The target, a CHAD domain-containing protein from Alphaproteobacteria: MLSAPLSLGELIDRLTILEIKARRIASPTKRAKVRRELEGLRKIASPYETMAALIVLKRRLRAVNSVLWSLEEASRQRLRRAPNAPGKAAALLTRIARGNDLRHRIKQRISRLAKGGLVEQKSYYS

The starting design, a 64-residue minibinder: MTPEELRKILKEQLKRPLSSSSSGGDRDSFADDLLEFMESVDDSQWDIVAKYVEKFEAFNGKKR

Folding the sequences together gives this model.
Amino acid sequence: MLSAPLSLGELIDRLTILEIKARRIASPTKRAKVRRELEGLRKIASPYETMAALIVLKRRLRAVNSVLWSLEEASRQRLRRAPNAPGKAAALLTRIARGNDLRHRIKQRISRLAKGGLVEQKSYYS
Amino acid sequence: MTPEELRKILKEQLKRPLSSSSSGGDRDSFADDLLEFMESVDDSQWDIVAKYVEKFEAFNGKKR
């Protein structure tokens, strides 16, 4: 299948990324676009957002994505500031990889909450 | 590590970014420390970490 519906984990992951963008983007026009996308995704997620387990896991995922955002920004800044010292940027890449592993594990836990839920292909991928 | 010990460590780390006395390098080190804690803490400690990450994010996310 060339494209597939989002799992609950993918949906919540995208929600948290958009929430972070809405806080970080200075341009009012770009921020308004982000908030429209966020509103659309929240409508899809709203049946699940009262689940206590999802509330906890979403908060964790948002925190991981916030830290990843900062590490990626730092990596770009180090490369710009000291292009002849790539070792410091490389050390950040290891940490970014660890953060993405944690992000993935949280997304998997979130998707399991929606057994028979938002995305039919979750059943086929397990 | 106890929840009180974790709060103390994170509170100290958050102080440095909030004081704005350092470059982006110090913020990278703090972010790395948060990732390490996130990997090792249980559910109750995780709420503490997430709270401090949100405070850190709000400080960095000020409109420019």

The site lay on the target's helices, where nonpolar residues such as Val64, Val67 and Leu71 were bordered by arginines, including Arg23, Arg59, Arg60, Arg78 and Arg95. The binder met this surface with its second and third helices. All structures here were computed, and every verdict on binding is a prediction from a modelled interface, not a measurement.

## Round 1: positions 32 and 35

Two edits changed the binder's second helix: aspartate 32 to serine and leucine 35 to methionine. Asp32 had formed a salt bridge with the target's Arg95, while Leu35 lay against Arg95 and Gly99.

The modelled interaction got stronger, and this became the running best. Ser32 hydrogen-bonded to Arg95, and Met35 added the target's Val67, Leu68 and Leu71 to the old contacts. Elsewhere, the binder's Glu39 and Asp43 gained salt bridges to Arg95 and Arg109, respectively. Methionine's long, flexible chain plausibly filled the nonpolar patch better, though neither edit was tested alone.

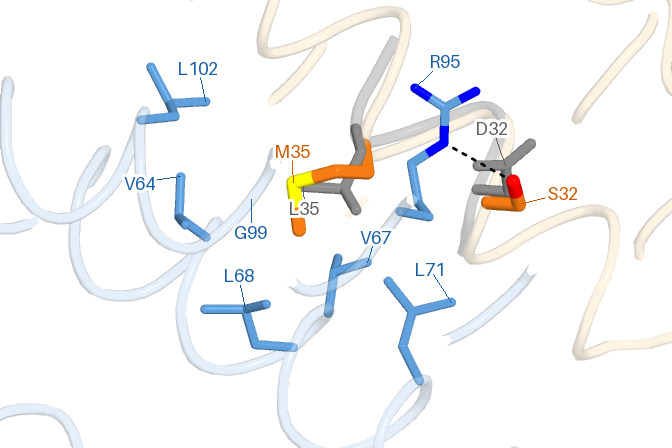
Leucine 35 to methionine and aspartate 32 to serine near the target's Val67, Leu71 and Arg95, with old side chains gray, new ones orange and target residues blue. Only one of the repeated predictions is pictured each time, with dashes for its possible hydrogen bonds; the description keeps to bonds found in a majority of the models.

## Round 2: position 60

In the third helix, the edit was asparagine 60 to arginine. The asparagine had only grazed the target's Ser70.

This was a predicted gain and was kept. The arginine reached the target's Glu73, and that salt bridge apparently outweighed both the nearby positive charge of the target's Arg24 and the loss of the binder's Asp28 bridge to Arg78.

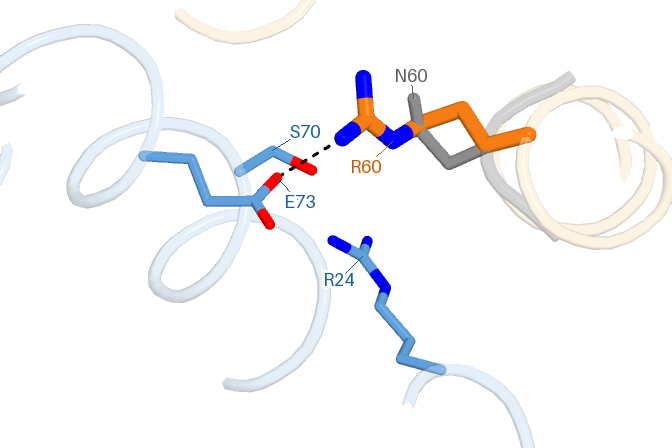
Asparagine 60 to arginine, with the target's Arg24, Ser70 and Glu73.

## Round 3: positions 28, 39, 46 and 58

The second helix took aspartate 28 to tryptophan and glutamate 39 to tyrosine; the third took tryptophan 46 to aspartate and alanine 58 to glutamine. On the target, Asp28 had touched Ala74, Glu39 had bridged to Arg95 and leaned on Arg98, and Ala58 had brushed Arg23. Trp46 had covered the target's Arg60, Val64, Leu102 and Ile106.

The variant was expected to be a weaker binder and was dropped. The binder shifted, with Trp28 on the target's Ser70 and Ala74, Tyr39 on Arg98 and Asp101, and Gln58 without a steady partner. Asp46 bridged to the target's Arg60 but gave up the large ring's nonpolar contacts, a likely cost among several.

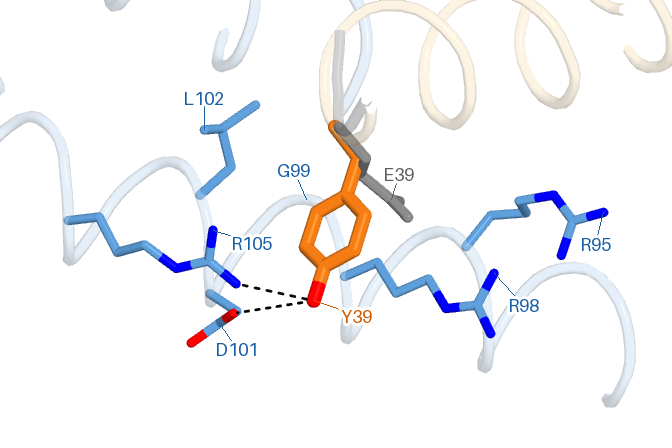
Glutamate 39 to tyrosine, with the target's Arg95, Arg98 and Asp101.

## Round 4: positions 34, 35, 50 and 60

This round combined leucine 34 to arginine, methionine 35 to isoleucine, alanine 50 to valine and arginine 60 to leucine. Leu34 had rested on the target's Val67, Met35 in the nonpolar patch and Ala50 on Arg59, while the binder's Arg60 had paired with Glu73.

A large predicted loss left the running best unchanged. Arg34 put a charged side chain against the target's Val67, the shorter Ile35 no longer reached Leu68 or Leu71, and Leu60 could not pair with Glu73. Any of these could have hurt. Val50 touched the target's Arg59 and Arg60.

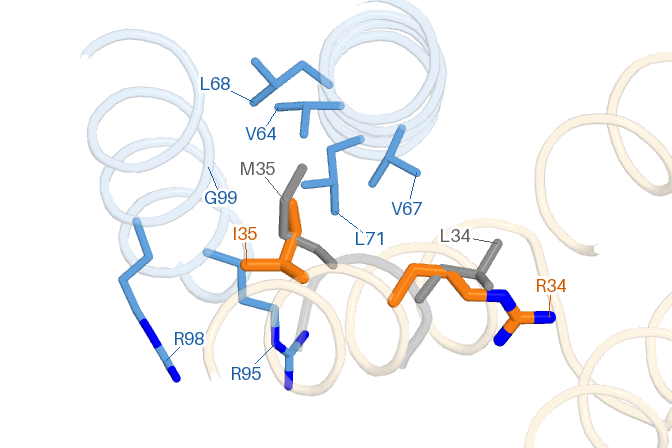
Methionine 35 to isoleucine and leucine 34 to arginine, with the target's Val67, Leu68 and Leu71.

## Round 5: position 50

Alanine 50 to valine was then tried alone, at the third-helix position facing the target's Arg59.

The modelled interface improved, and the edit was carried forward. Valine touched both Arg59 and Arg60 of the target, probably benefiting from the greasy stalks that carry arginine's charged tip. The previous round's company had masked a useful edit.

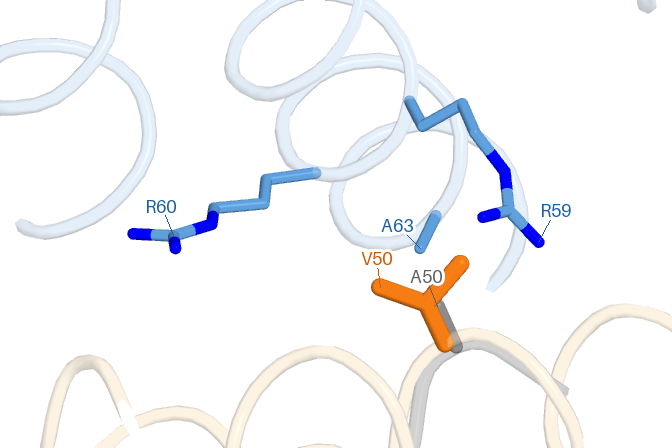
Alanine 50 to valine, with the target's Arg59, Arg60 and Ala63.

## Round 6: positions 38 and 46

The edits were methionine 38 to lysine, in the second helix, and tryptophan 46 to glutamate. Met38 had sat on the target's Ala63, Val64 and Val67, and Trp46 on its Arg60, Leu102 and Ile106.

The pair was predicted to be severely damaging and was discarded. The binder could no longer be placed reliably, so new contacts could not be read. Charges on this oily surface would presumably have to shed water with little in return.

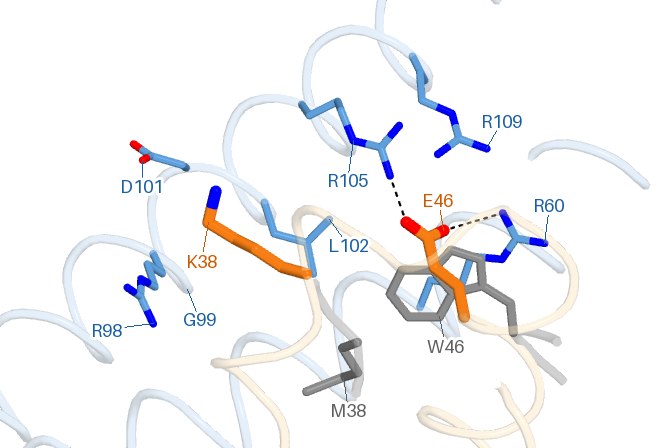
Tryptophan 46 to glutamate and methionine 38 to lysine, with the target's Arg60, Leu102 and Arg109.

## Round 7: positions 25, 36 and 53

Glycine 25 to aspartate and glutamate 36 to tyrosine, in the second helix, came with valine 53 to alanine, in the third. Gly25 had lacked a lasting contact, Glu36 had bridged to the target's Arg95, and Val53 had touched Ala63 and Val67.

The result was expected to be a stronger binder and became the running best. Asp25 bridged to the target's Arg78, Tyr36 lay against Arg95, and Ala53 barely reached its old neighbours. The binder's Val50 gained contact with Ala63, and its Glu57 paired with Arg23. The new bridges may have helped, but no edit could be credited separately.

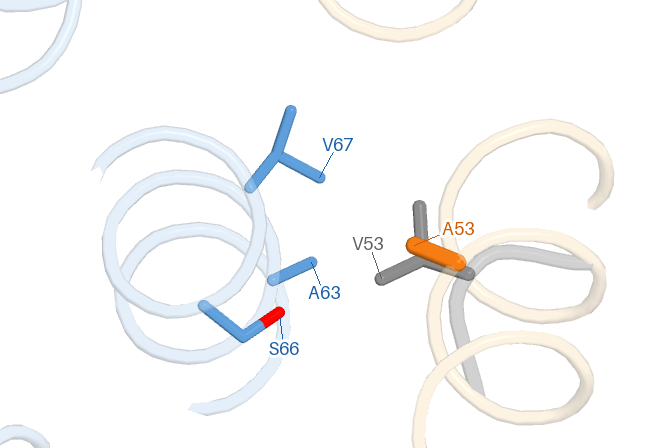
Valine 53 to alanine, with the target's Ala63, Ser66 and Val67.

## Round 8: positions 25 and 28

Next came aspartate 25 to glutamine and aspartate 28 to isoleucine. Both acids had paired with the target's Arg78, and Asp28 had also touched Ala74.

The modelled interaction held level, so the running best stayed. Gln25 hydrogen-bonded to Arg78, and Ile28 settled against the target's Ala74 and Leu92, perhaps making up for the lost charges.

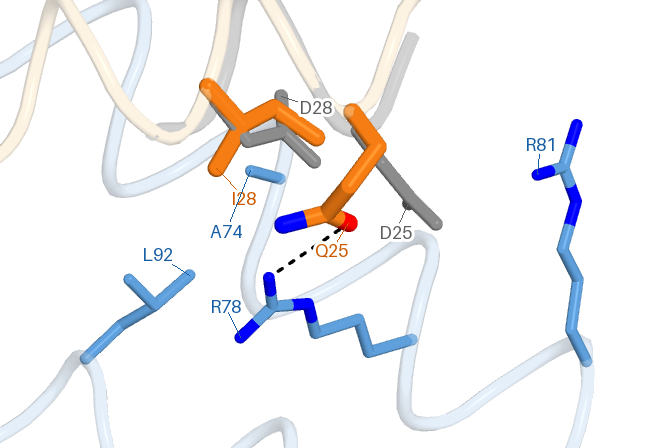
Aspartate 28 to isoleucine and aspartate 25 to glutamine, with the target's Ala74, Arg78 and Leu92.

## Round 9: position 32

Serine 32 to valine replaced a side chain that had hydrogen-bonded to the target's Arg95.

The edit was predicted to be tolerated but was not adopted. Valine only skimmed the target's Leu71, Leu92 and Arg95, and the binder's Asp25 lost its bridge to Arg78. The serine's hydrogen bond seemed dispensable.

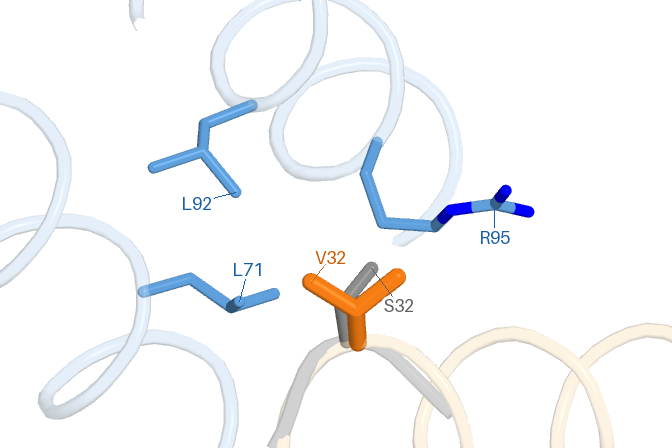
Serine 32 to valine, with the target's Leu71, Leu92 and Arg95.

## Round 10: positions 9, 57 and 58

Isoleucine 9 to leucine, in the first helix, joined glutamate 57 to leucine and alanine 58 to aspartate, in the third. Ile9 had no steady target contact, Glu57 had bridged to the target's Arg23 and Arg24, and Ala58 had grazed Arg23.

The modelled interface deteriorated, and the set was rejected. Leu9 stayed uninvolved, Leu57 touched the target's Ser66, and Asp58 paired with Arg23. An acid one position along may have been a poor substitute for one reaching both arginines.

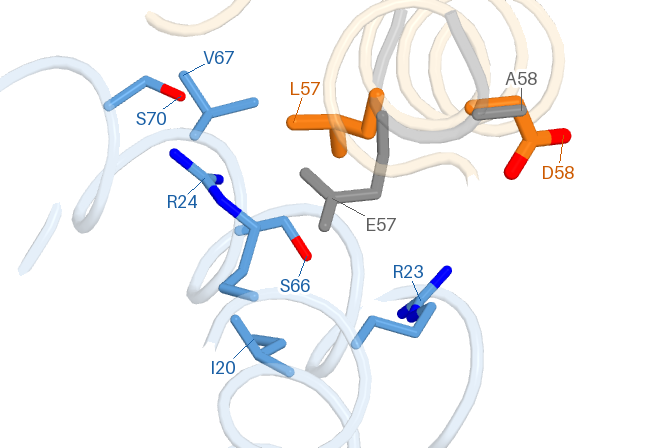
Glutamate 57 to leucine and alanine 58 to aspartate, with the target's Arg23, Arg24 and Ser66.

## Round 11: position 57

Glutamate 57 to aspartate shortened the acid that had paired with the target's Arg23 and Arg24.

Predicted binding hardly moved, and glutamate remained. Aspartate held both bridges and touched the target's Ser66, suggesting that charge mattered more than length here.

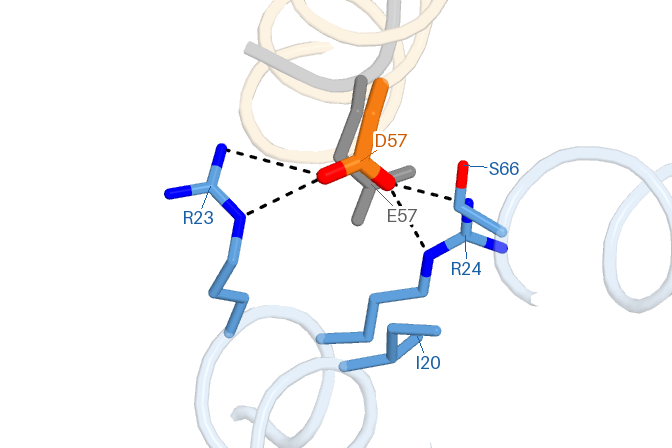
Glutamate 57 to aspartate, with the target's Arg23, Arg24 and Ser66.

## Round 12: position 51

The edit was lysine 51 to arginine, in the third helix, where lysine had just brushed the target's Arg59.

It brought no clear predicted gain or loss and was left behind. Arginine was equally peripheral, a likely explanation, although the binder's Asp47 did gain a bridge to Arg59.

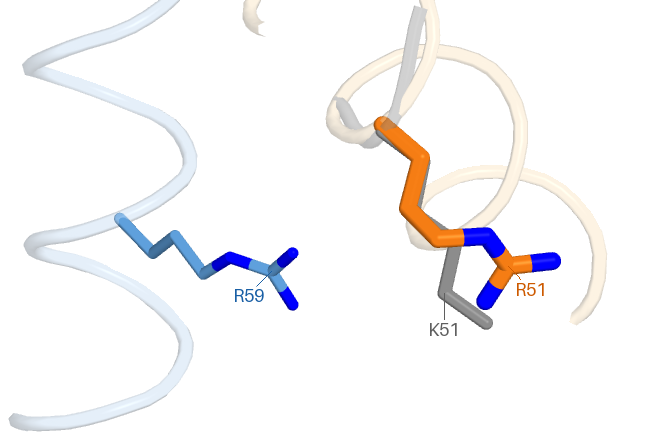
Lysine 51 to arginine, with the target's Arg59.

## Round 13: position 28

Aspartate 28 to histidine swapped out the acid that had touched the target's Ala74 and bridged to Arg78.

The modelled interaction was essentially unchanged, and aspartate stayed. Histidine kept only the Ala74 contact. As in round 8, the aspartate's bridge appeared to be worth little.

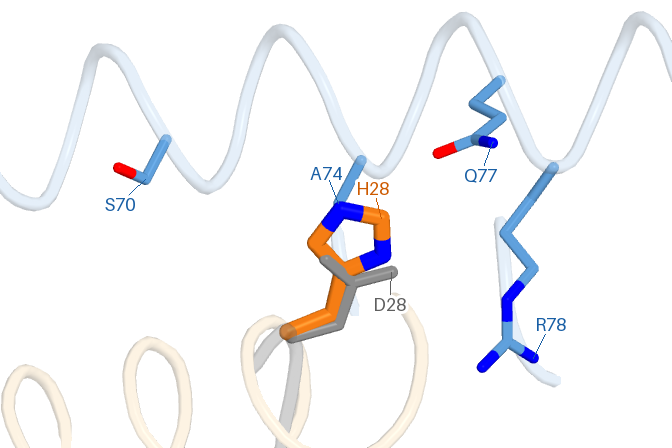
Aspartate 28 to histidine, with the target's Ala74 and Arg78.

## Round 14: positions 28, 43, 61 and 64

Aspartate 28 to glutamate came with aspartate 43 to glutamate and glycine 61 to valine, both in the third helix, and arginine 64 to glutamine, in the tail. Asp28 had met the target's Ala74 and Arg78, and Asp43 had bridged to the target's Arg60. The other two had no stable partners.

The combination was predicted to be advantageous and became the running best. Glu28 kept its partners and added the target's Leu92, while Glu43 bridged to the target's Arg60 and Arg109. Val61 rested on Arg23 and Gln64 on Arg24, although the binder's Glu57 lost its bridge to Arg23. Longer acids and a broader footprint probably helped, in unknown shares.

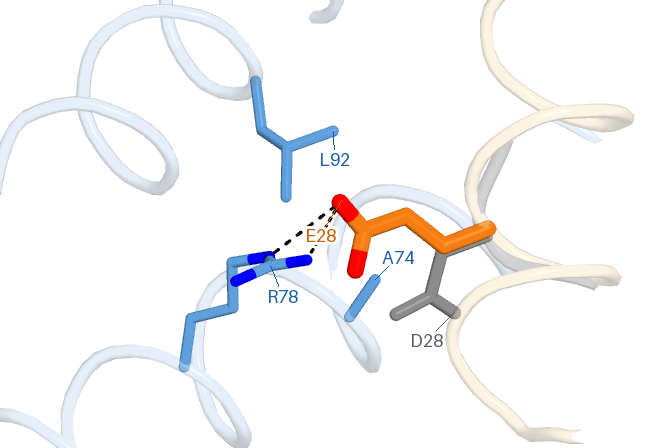
Aspartate 28 to glutamate, with the target's Ala74, Arg78 and Leu92.

## Round 15: positions 38, 43, 50 and 64

The edits were methionine 38 to glutamate, glutamate 43 to arginine, valine 50 to isoleucine and glutamine 64 to tyrosine. Met38 had covered the target's Ala63, Val64 and Val67, and Glu43 had paired with the target's Arg60 and Arg109. Val50 had touched the target's Arg59, Arg60 and Ala63, and Gln64 its Arg24.

The modelled interaction got far weaker, and nothing was kept. No trustworthy placement of the binder emerged. A charge at position 38, as in round 6, was one suspect, and an arginine facing the target's arginines from position 43 was another.

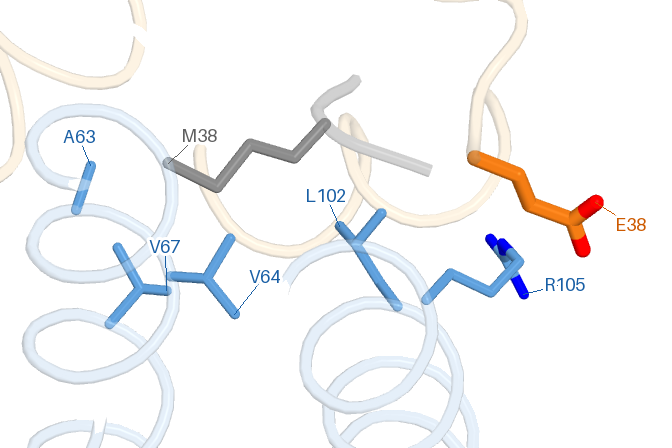
Methionine 38 to glutamate, laid onto the earlier design's pose, with the target's Ala63, Val64 and Val67.

## Round 16: position 37

Phenylalanine 37 to tyrosine altered a second-helix residue with no consistent target contact.

The edit was predicted to be neutral and was not retained. Tyrosine found no partner either, so its hydroxyl presumably had little to affect.

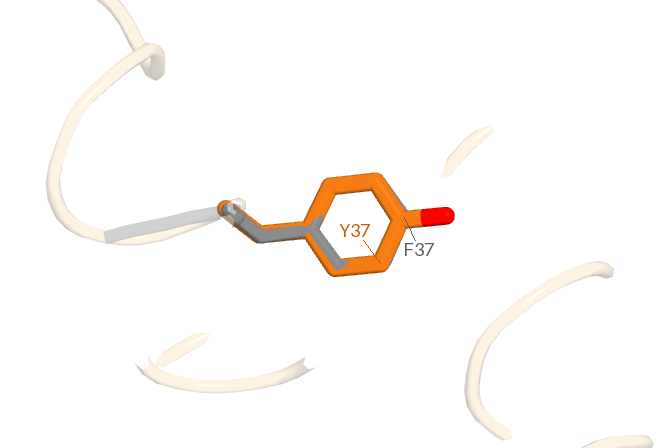
Phenylalanine 37 to tyrosine, with no target residue near enough to draw.

## Round 17: positions 32, 50 and 60

This round made serine 32 to tyrosine, valine 50 to aspartate and arginine 60 to threonine. Ser32 had by then only grazed the target's Leu71 and Arg95. Val50 had touched the target's Arg59, Arg60 and Ala63, and the binder's Arg60 had bridged to Glu73.

The variant was expected to be a much weaker binder and was set aside. Tyr32 lay on the target's Ala91 and Arg95, Asp50 bridged to Arg59, and Thr60 hydrogen-bonded to Arg24. The Glu73 bridge and much of valine's packing vanished, as did the binder's Glu54 bridge to Arg59 and its Trp46 contact with Ile106. Undoing two individually helpful edits probably outweighed the new contacts.

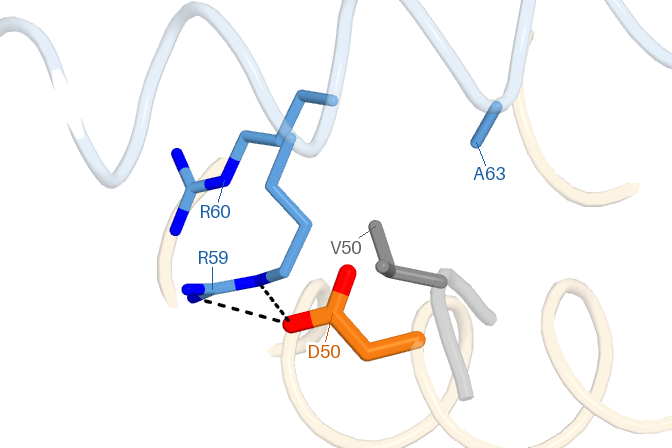
Valine 50 to aspartate, with the target's Arg59, Arg60 and Ala63.

## The design and the target's preferences

The best design overall came from round 14, with a confidently modelled interface and far stronger predicted binding than the start: MTPEELRKILKEQLKRPLSSSSSGDDRESFASDLMYFMESVDESQWDIVVKYAEKFEAFRVKKQ

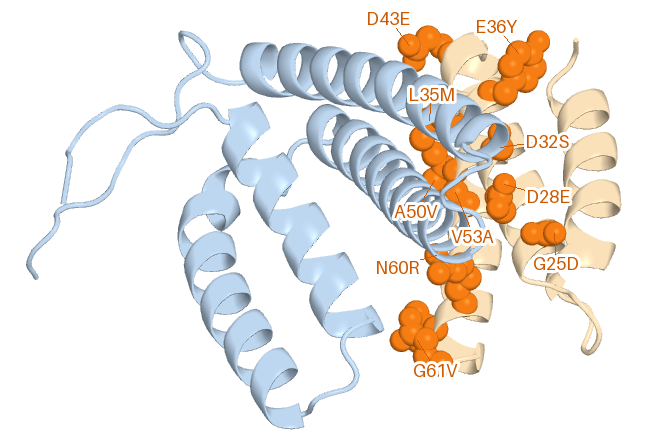
The whole final complex, with the target pale blue, the binder pale orange and side chains that differ from the start as orange spheres.

The predictions favored a nonpolar centre. The binder's Leu34, Met35 and Met38 covered the target's surface around Val67, with Met35 stretching to Leu68 and Leu71, while the large ring of Trp46 reached Leu102 and Ile106. Valine suited position 50, against the target's Arg59, Arg60 and Ala63.

Around that centre, the favored design offered acids to the target's arginines: Asp25 and Glu28 to Arg78, Glu39 to Arg95, Glu43 to Arg60 and Arg109, Glu54 to Arg59, and Glu57 to Arg24. Binder position 60 instead favored arginine, paired with the target's Glu73. Positions 28, 32, 37 and 51 tolerated some variation.

The predictions argued against charges at binder positions 34, 38, 46 and 50, a positive charge at 43, and losing the acid at 57 or the arginine at 60. Most of those warnings came from combined edits, so individual blame remained uncertain. Even on this arginine-rich target, variants that traded nonpolar packing at 46 or 50 for a salt bridge were predicted to bind more weakly.